# Questions on a nanobody against the Transcriptional repressor of PBSX genes

Target, Transcriptional repressor of PBSX genes, from Bacillales: MSFGKRLRSLRINKKLSQEELAKTLGLNRSTLARYELENTQPDYETLTKMADFFQVTTDYILGRVDDETTQLSISFSHGGEELTEDEKAHLEQELKKYRELKERFFHEKLRE

Starting nanobody, numbered sequentially along the chain: EVQLVESGGGLVQAGGSLRLSCVASGITIRNIPMAWYRQPPGNERDWVATIMVRTTVYADSVKGRFTVSRDNAKNTLYLQMNSLEPEDTATYYCWDISRKIWGQGTLVTVSS

The two are predicted to dock like this:
């Protein structure tokens, strides 16, 4: 899905007019309309504001990821068994590194 | 039974300062976008500022003079207004963007 279509879908799901969303983000309505029509692209600062407002990633708004990012988040919420074995191995290794750092603080604060 | 209650309005001389409060009950405002609007006498409501999780956006007419902040422990939204001008005279409202709930408003009158 393209950036303009995703922006429009996010806005409609919040039940906001173009004018309401533009005001909320500090934009002119005509500028927002051009973004949804894909006649103009937002700068990074504007894109970051959009992501913050809609509580989604910038990759999602840009169309770099599809509903797969939502499914990945849902998988973690629903137990996380939808990852491949290779992905699980990599994530477990990174989590192990993180837990090793946290163990220093455990030894200082926790008693068995 | 969500309620938003603004307070802190009053009469102030041009160049003066006021701090408005918006106390929320029935919802936690920590992670939701909130906004301040104002309605000058005889005019439509106009956007002032939006506070999101990580960013805050201001209307050009108030940039550098107004500051929005949030006290999560008191579940309260603030609007600090400095260098007030007669055109800032309005009833000020806080607004829950997602639920489309307005507060009752608090009147600010700036005398010349």
């Amino acid at each position: 899905m393209s950036f303009g279509k995703r922006l429009r879908s996010l806005r409609i799901n919040k039940k906001l007019s173009q004018e309401e969303l533009a005001k909320t983000l500090g934009l002119n309505r005509s500028t927002l309309a051009r973004y949804e029509l894909e006649n103009t692209q937002p700068d990074y600062e504007t894109l970051t504001k959009m992501a913050d407002f809609f509580q989604v990633t910038t990759d999602y708004i840009l169309g770099r990821v599809d509903d797969e990012t939502t499914q990945l988040s849902i998988s973690f919420s629903h137990g996380g068994e939808e990852l491949t074995e290779d992905e699980k191995a990599h994530l477990e290794q990174e989590l192990k590194k993180y837990r090793e750092l946290k163990e220093r603080f455990f030894h200082e604060k926790l008693r068995e | 039974e969500v309620q938003l209650v603004e307070s802190g309005g009053g009469l102030v001389q041009a160049g003066g300062s006021l701090r408005l409060s918006c106390v929320a009950s029935g919802i936690t405002i920590r992670n939701i976008p909130m906004a301040w609007y104002r309605q000058p006498p005889g005019n439509e409501r106009d956007w002032v500022a939006t506070i999101m999780v990580r960013t805050t956006v201001y209307a050009d007419s108030v940039k550098g003079r107004f500051t929005v902040s949030r006290d999560n422990a008191k579940n309260t939204l603030y609007l600090q207004m400095n260098s007030l001008e007669p055109e800032d005279t309005a009833t000020y409202y806080c607004w829950d963007i997602s639920r489309k709930i307005w507060g009752q408003g608090t009147l600010v009158t700036v005398s010349s």

All structures and binding effects here come from models, not measurements, and experiments could show something different.

## 1. P33L + R54A

Is P33L + R54A a neutral change as far as binding goes?

Result: No, it's predicted to be strongly detrimental, and the starting design stays the current lead. In CDR1, P33 packs on the target's F53. In CDR2, R54 packs on the target's D52 and bonds to it through its backbone. The mutant has no reliable modelled pose. A54 is too small to replace R54's packing, which may contribute, but the two changes can't be separated.

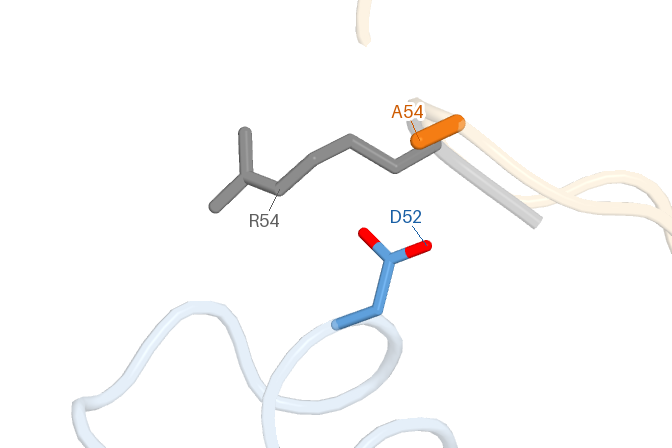
Close-up of R54A laid onto the earlier design's pose, with the old side chain gray, the new one orange and the target's D52 blue. The close-ups each come from a single predicted structure, whose polar contacts are dashed; only those that persist from model to model count as bonds in the text.

## 2. T50I + M52L + S98T

I'm deciding whether to order the T50I + M52L + S98T mutant. Does it bind the target better or worse than the current lead?

Result: Far worse, by prediction; the lead stands. T50's side chain hydrogen-bonds to the backbone of the target's T24, M52 packs on D52 and F53, and CDR3's S98 hydrogen-bonds to K14. None of these contacts can be confirmed in the mutant, whose placement is uncertain. I50 cannot form T50's hydrogen bond, a likely part of the problem.

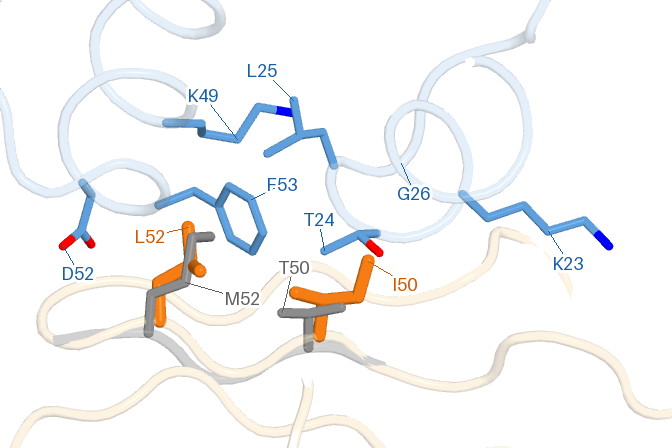
Close-up of M52L and T50I laid onto the earlier design's pose, with the target's K23, T24, L25, G26, K49, D52 and F53.

## 3. N31D + T50V

Evaluate N31D + T50V: better binder, worse binder, or equivalent?

Result: Much worse binder, the model predicts, so neither change is kept. N31, in CDR1, has no steady contact with the target in the lead, so its contacts offer no explanation. T50 does: its side chain bonds to T24's backbone. V50 is similar in size but has no hydroxyl, so losing that bond plausibly hurts. The mutant's own pose is too uncertain to check.

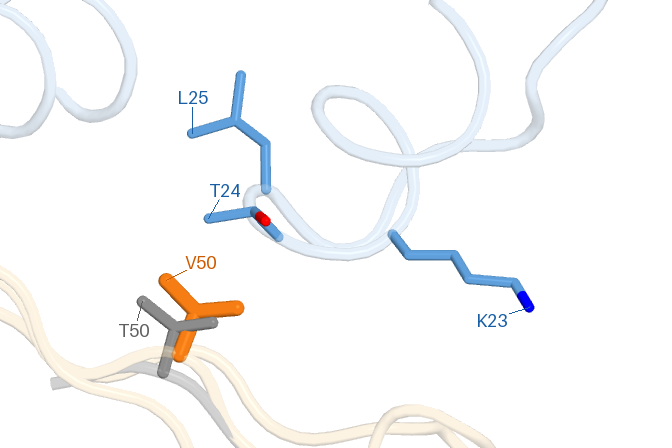
Close-up of T50V laid onto the earlier design's pose, with the target's K23, T24 and L25.

## 4. T50N + T55L

Does T50N + T55L make this nanobody a weaker binder of the target?

Result: Yes, much weaker by prediction, and the current lead is unchanged. T50 is again the residue bonded to T24. T55, also in CDR2, hydrogen-bonds to the target's D52 through both backbone and side chain. L55 has no polar group to offer D52, which may explain part of the drop. N50 is polar but larger than T50, and its share is unknown. No trustworthy pose emerges.

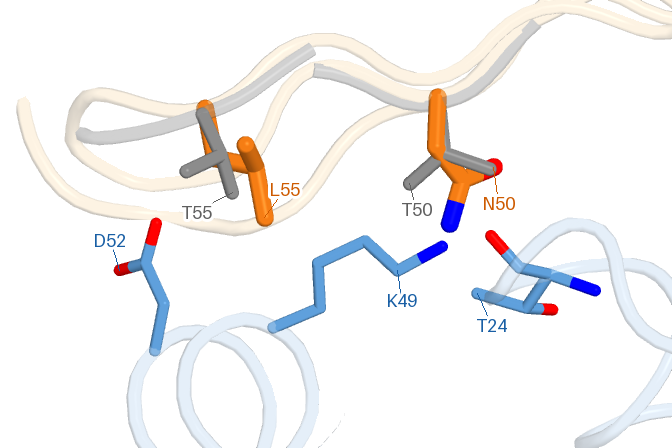
Close-up of T55L and T50N laid onto the earlier design's pose, with the target's T24, K49 and D52.

## 5. M52L + I97D

Is M52L + I97D neutral for binding?

Result: No, it's predicted to be highly detrimental, so the lead keeps M52 and I97. M52 packs on the target's D52 and F53, while I97, in CDR3, packs on L16 and F53. D97 puts a negative charge where a greasy side chain meets greasy neighbors, a probable mismatch. M52L is present too, so the blame cannot be assigned, and the modelled pose is unreliable.

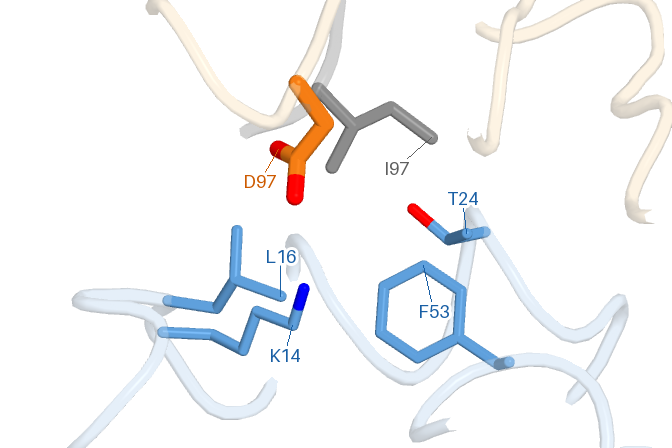
Close-up of I97D laid onto the earlier design's pose, with the target's K14, L16, T24 and F53.

## 6. V53T + R54S + K100D

Suppose the V53T + R54S + K100D mutant is up for ordering. Does it bind better or worse than the current lead?

Result: Worse; binding is predicted to drop plainly, and the lead holds. V53 and R54 each make a backbone hydrogen bond to the target's D52. In CDR3, K100's side chain bonds to K15's backbone and forms a salt bridge with E20. D100 reverses that charge and would probably repel E20. With three changes and no dependable pose, this remains only a partial explanation.

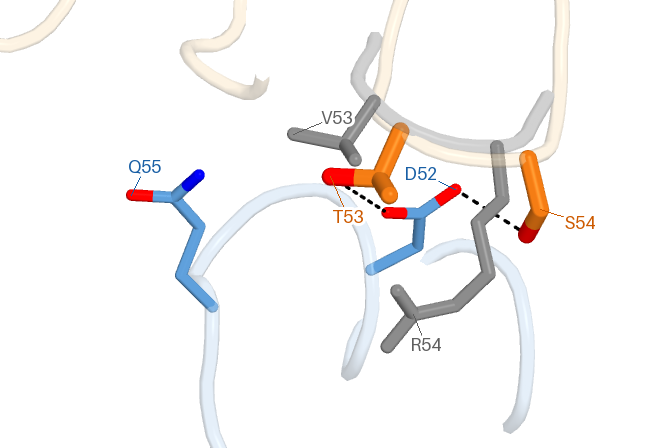
Close-up of V53T and R54S, with the target's D52 and Q55.

## 7. N31Y + M52K

Evaluate N31Y + M52K: is it a better binder, a worse one, or equivalent?

Result: A far worse binder, according to the prediction, and it is set aside. N31 has no steady target contact, so what Y31 does is unclear. M52 packs on the target's D52 and F53. K52 brings a positive charge to a spot where M52 lies against an aromatic ring, which may be costly. The model cannot place this mutant confidently.

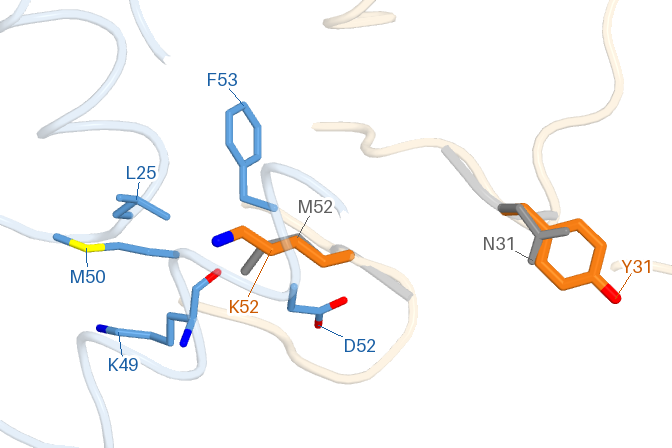
Close-up of M52K and N31Y laid onto the earlier design's pose, with the target's L25, K49, M50, D52 and F53.

## 8. I32E + R54K

Does I32E + R54K make this nanobody a weaker binder?

Result: No, a stronger one, by prediction. The mutant becomes the current lead, carrying E32 and K54 forward. Position 32, in CDR1, has no steady target contact before or after. K54 keeps R54's positive charge, its packing on the target's D52 and its backbone hydrogen bond there. These contacts don't explain the gain, and neither change can be credited alone.

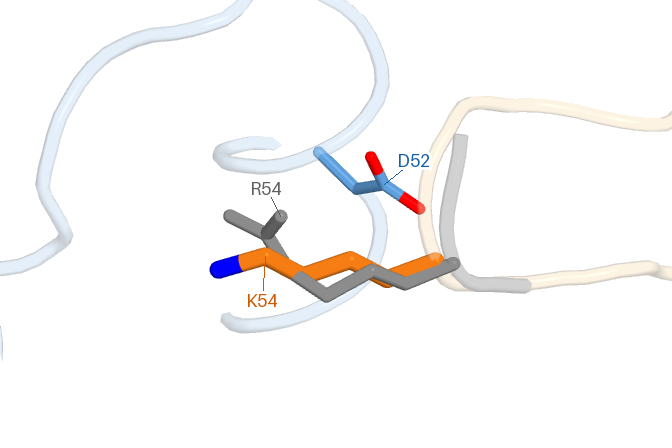
Close-up of R54K, with the target's D52.

## 9. M52L + K100R

Is M52L + K100R a neutral change for binding?

Result: No, it's predicted to be strongly detrimental, so the lead from mutant 8 stays. There, M52 packs on the target's L25 as well as D52 and F53, and K100 still bonds to K15's backbone and pairs with E20. L52 remains greasy and R100 remains positive, so side-chain shape may matter here as well as character. The pose is not settled enough to test this.

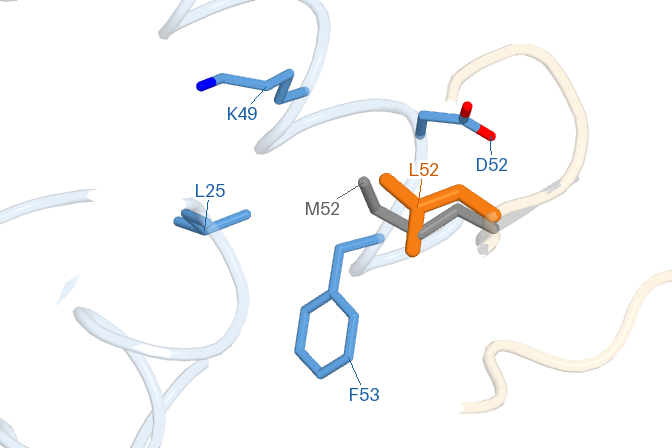
Close-up of M52L, with the target's L25, K49, D52 and F53.

## 10. M52F + V57T + I97T

I'm considering the M52F + V57T + I97T mutant. Is it better or worse than the current lead at binding the target?

Result: Far worse, the model predicts; nothing carries over. M52 packs on the target's L25, D52 and F53, and I97 packs on F53. V57, in CDR2, only grazes T24, L25, G26 and K49. T97 is more polar than I97 and probably suits F53 less well. F52 and T57 may contribute too, and no clear pose shows how.

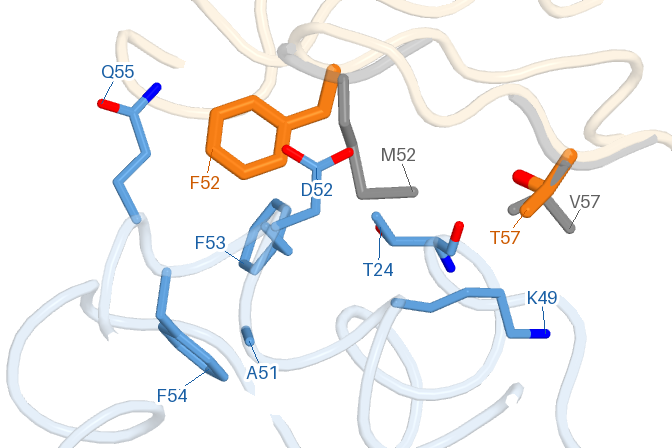
Close-up of M52F and V57T laid onto the earlier design's pose, with the target's T24, K49, A51, D52, F53, F54 and Q55.

## 11. M52Y + T55E + I97Y

Evaluate M52Y + T55E + I97Y: better, worse, or equivalent as a binder?

Result: A much worse binder by prediction, leaving the current lead in place. T55 packs on the target's K49 and D52 and holds D52 with backbone and side-chain hydrogen bonds. E55 sets a negative charge beside the negative D52, so repulsion is likely. Y52 and Y97 also replace residues that pack on F53, and their effects can't be isolated without a confident pose.

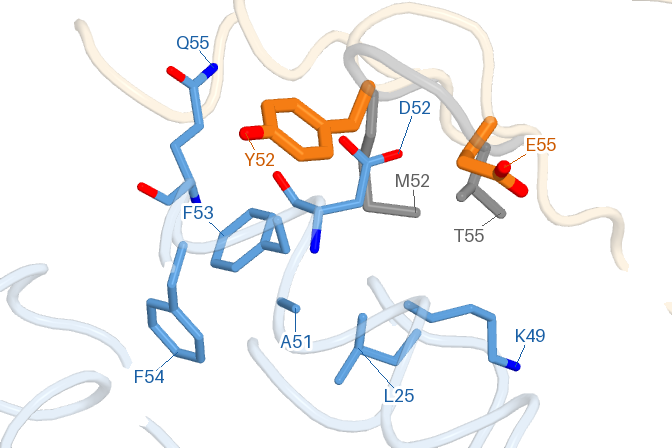
Close-up of M52Y and T55E laid onto the earlier design's pose, with the target's L25, K49, A51, D52, F53, F54 and Q55.

## 12. M52I + V53I

Does M52I + V53I weaken this nanobody's binding to the target?

Result: Yes, it's predicted to be much weaker, and the lead is kept. M52 packs on the target's L25, D52 and F53. V53 packs on Q55 and makes a backbone hydrogen bond to D52. Both replacements are still greasy, so lost greasiness is not the reason; altered shape is a possible one. The pair has no reliable modelled pose, and either change could be responsible.

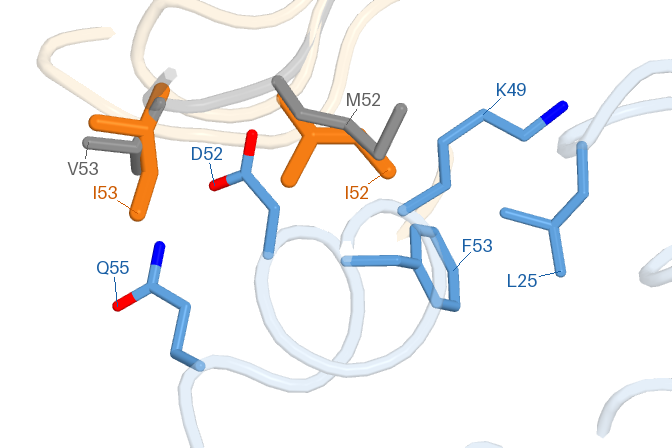
Close-up of M52I and V53I laid onto the earlier design's pose, with the target's L25, K49, D52, F53 and Q55.

## 13. T50E + K100P

Is T50E + K100P neutral as far as binding goes?

Result: No, the prediction is strongly detrimental, and both original residues remain. T50 bonds to T24's backbone, and K100 bonds to K15's backbone and pairs with the target's E20. P100 has no charged or hydrogen-bonding side chain, so it can do neither job, a likely loss. E50 is larger than T50 and charged, and may also hurt. The mutant's position on the target is unresolved.

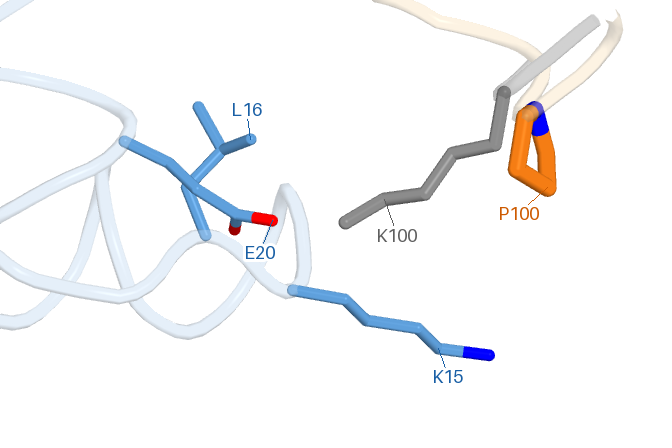
Close-up of K100P laid onto the earlier design's pose, with the target's K15, L16 and E20.

## 14. T55S + S98D

Should the T55S + S98D mutant be ordered? Does it bind better or worse than the current lead?

Result: Better; binding is predicted to improve. This is the new current lead, with S55 and D98 carried forward. S55 keeps both hydrogen bonds to the target's D52 but loses T55's packing on K49 and D52. D98 trades S98's hydrogen bond to K14 for a salt bridge, a plausible source of the gain. K100 loses its salt bridge with E20, so that pairing seems dispensable here.

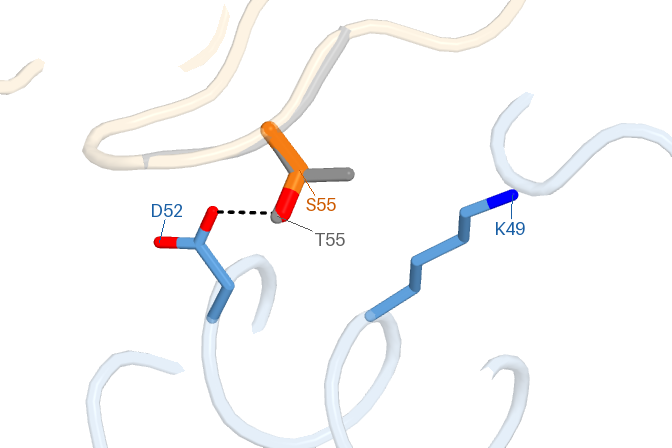
Close-up of T55S, the old binder laid onto the new pose, with the target's K49 and D52.

## 15. R30S + K54R + D98F

Evaluate R30S + K54R + D98F: better binder, worse binder, or equivalent?

Result: A better binder, by prediction, and the new current lead, now with S30, R54 and F98. Position 30, in CDR1, has no steady target contact either way. R54 keeps the backbone hydrogen bond to D52 but not K54's packing. F98 gives up the salt bridge and packs on the target's K14, F53 and F54, where an aromatic side chain plausibly suits the two phenylalanines. T50 loses its packing on T24, and the three changes remain unseparated.

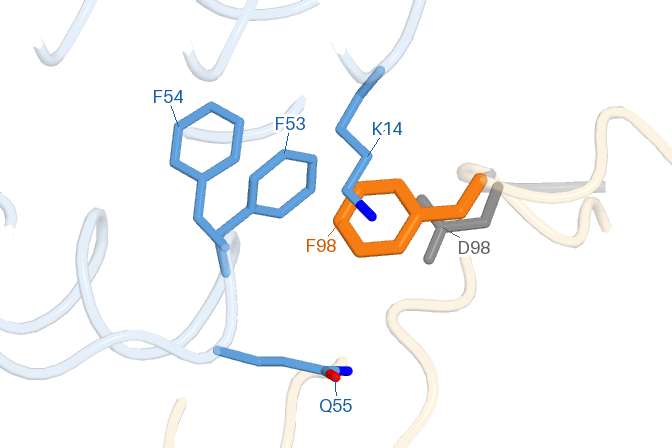
Close-up of D98F, with the target's K14, F53, F54 and Q55.

## 16. P33D + R54L

Does P33D + R54L make this nanobody a weaker binder of the target?

Result: Yes, far weaker according to the model, so the lead does not change. P33 packs on the target's F53, and R54 makes a backbone hydrogen bond to D52. D33 places a charge against F53's greasy ring, a probable penalty. L54 might still bond through its backbone, but without a dependable pose its part is unknown.

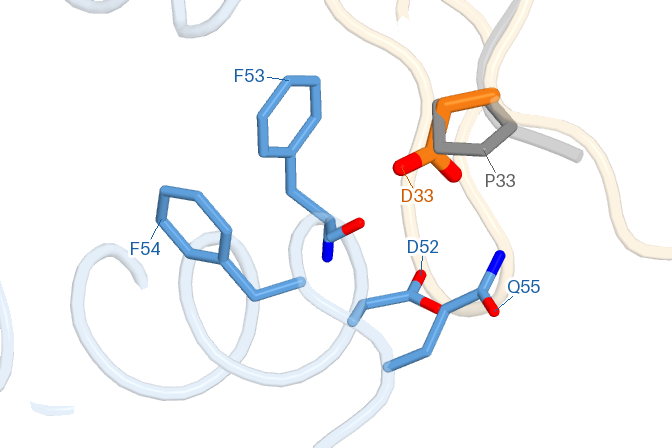
Close-up of P33D laid onto the earlier design's pose, with the target's D52, F53, F54 and Q55.

## 17. M52R + K100V

Is M52R + K100V a neutral change for binding?

Result: No, it's predicted to be severely detrimental, and the lead keeps M52 and K100. M52 packs on the target's D52 and F53, while K100's side chain bonds to K15's backbone. V100 cannot make that bond, which likely costs something. R52 also brings charge and bulk to a greasy contact. The pose is uncertain, so the two effects stay entangled.

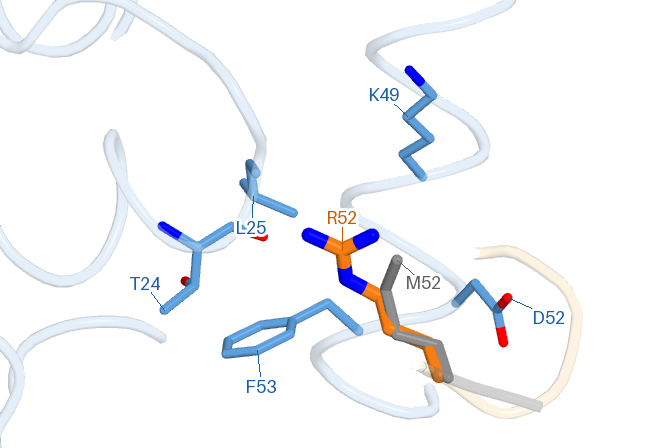
Close-up of M52R laid onto the earlier design's pose, with the target's T24, L25, K49, D52 and F53.

## 18. P33I + F98W

With the P33I + F98W mutant under consideration, does it bind better or worse than the current lead?

Result: Far worse, by prediction, so neither change is adopted. Yet the modelled contacts look intact: I33 still packs on the target's F53, and W98 packs on K14, F53 and F54 as F98 does, adding L16. The contacts therefore don't explain the drop. W98's greater bulk is one possibility, but I33 could equally be at fault.

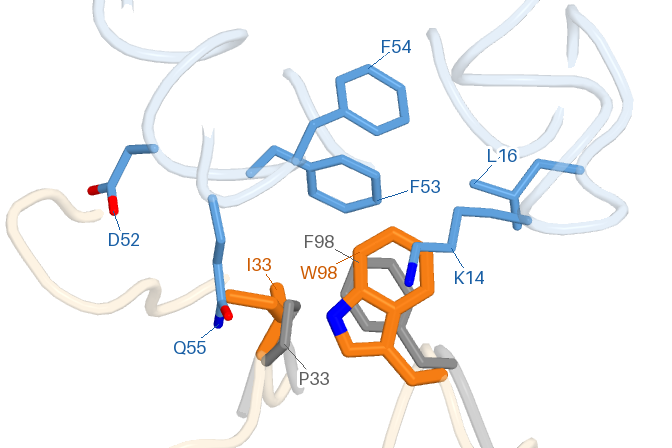
Close-up of F98W and P33I, with the target's K14, L16, D52, F53, F54 and Q55.

## What does this target want from a binder?

The best design overall is mutant 15, which differs from the start by R30S, I32E, T55S and S98F: EVQLVESGGGLVQAGGSLRLSCVASGITISNEPMAWYRQPPGNERDWVATIMVRSTVYADSVKGRFTVSRDNAKNTLYLQMNSLEPEDTATYYCWDIFRKIWGQGTLVTVSS

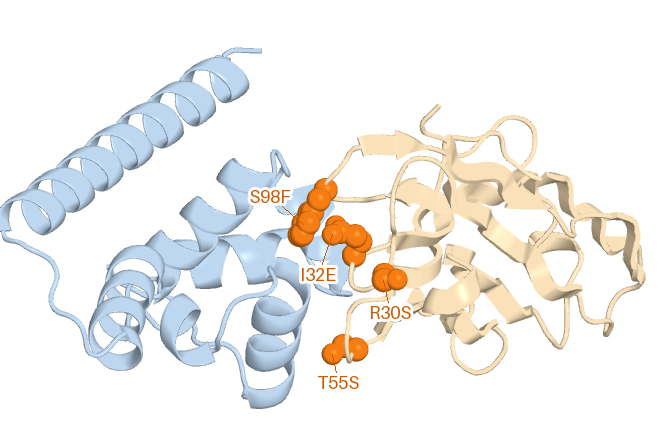
The whole final complex, target pale blue and binder pale orange, with the side chains that differ from the start as orange spheres.

It is predicted to bind far better than the start, through an interface modelled with moderate confidence. The predictions favor a greasy patch against the target's F53, made by P33, M52, I97 and F98. Position 98 is the adaptable one: D98, pairing with K14, and then F98, packing on F53 and F54, each arrive in improved mutants. W98 comes with a large drop, but alongside P33I.

Position 52 looks the least tolerant. L, K, F, I, Y and R all appear only in much worse mutants, though always with other changes, so keeping M is the cautious choice. Positions 33 and 97 likewise have no successful replacement, and a charge there looks especially risky.

Around the target's D52, the predictions favor a small hydroxyl side chain at position 55: S works, while L and E come with large losses. V53 and R54 reach D52 through their backbones. At position 54, K and R both appear in improved mutants, whereas A, S and L appear only in worse ones.

T50 is best kept, since its side chain bonds to T24's backbone and I, V, N and E all accompany large drops. K100 also merits keeping for its bond to K15's backbone, even though its salt bridge with E20 can be lost. Because nearly every mutant combines changes, these are leanings, and single changes would test them best.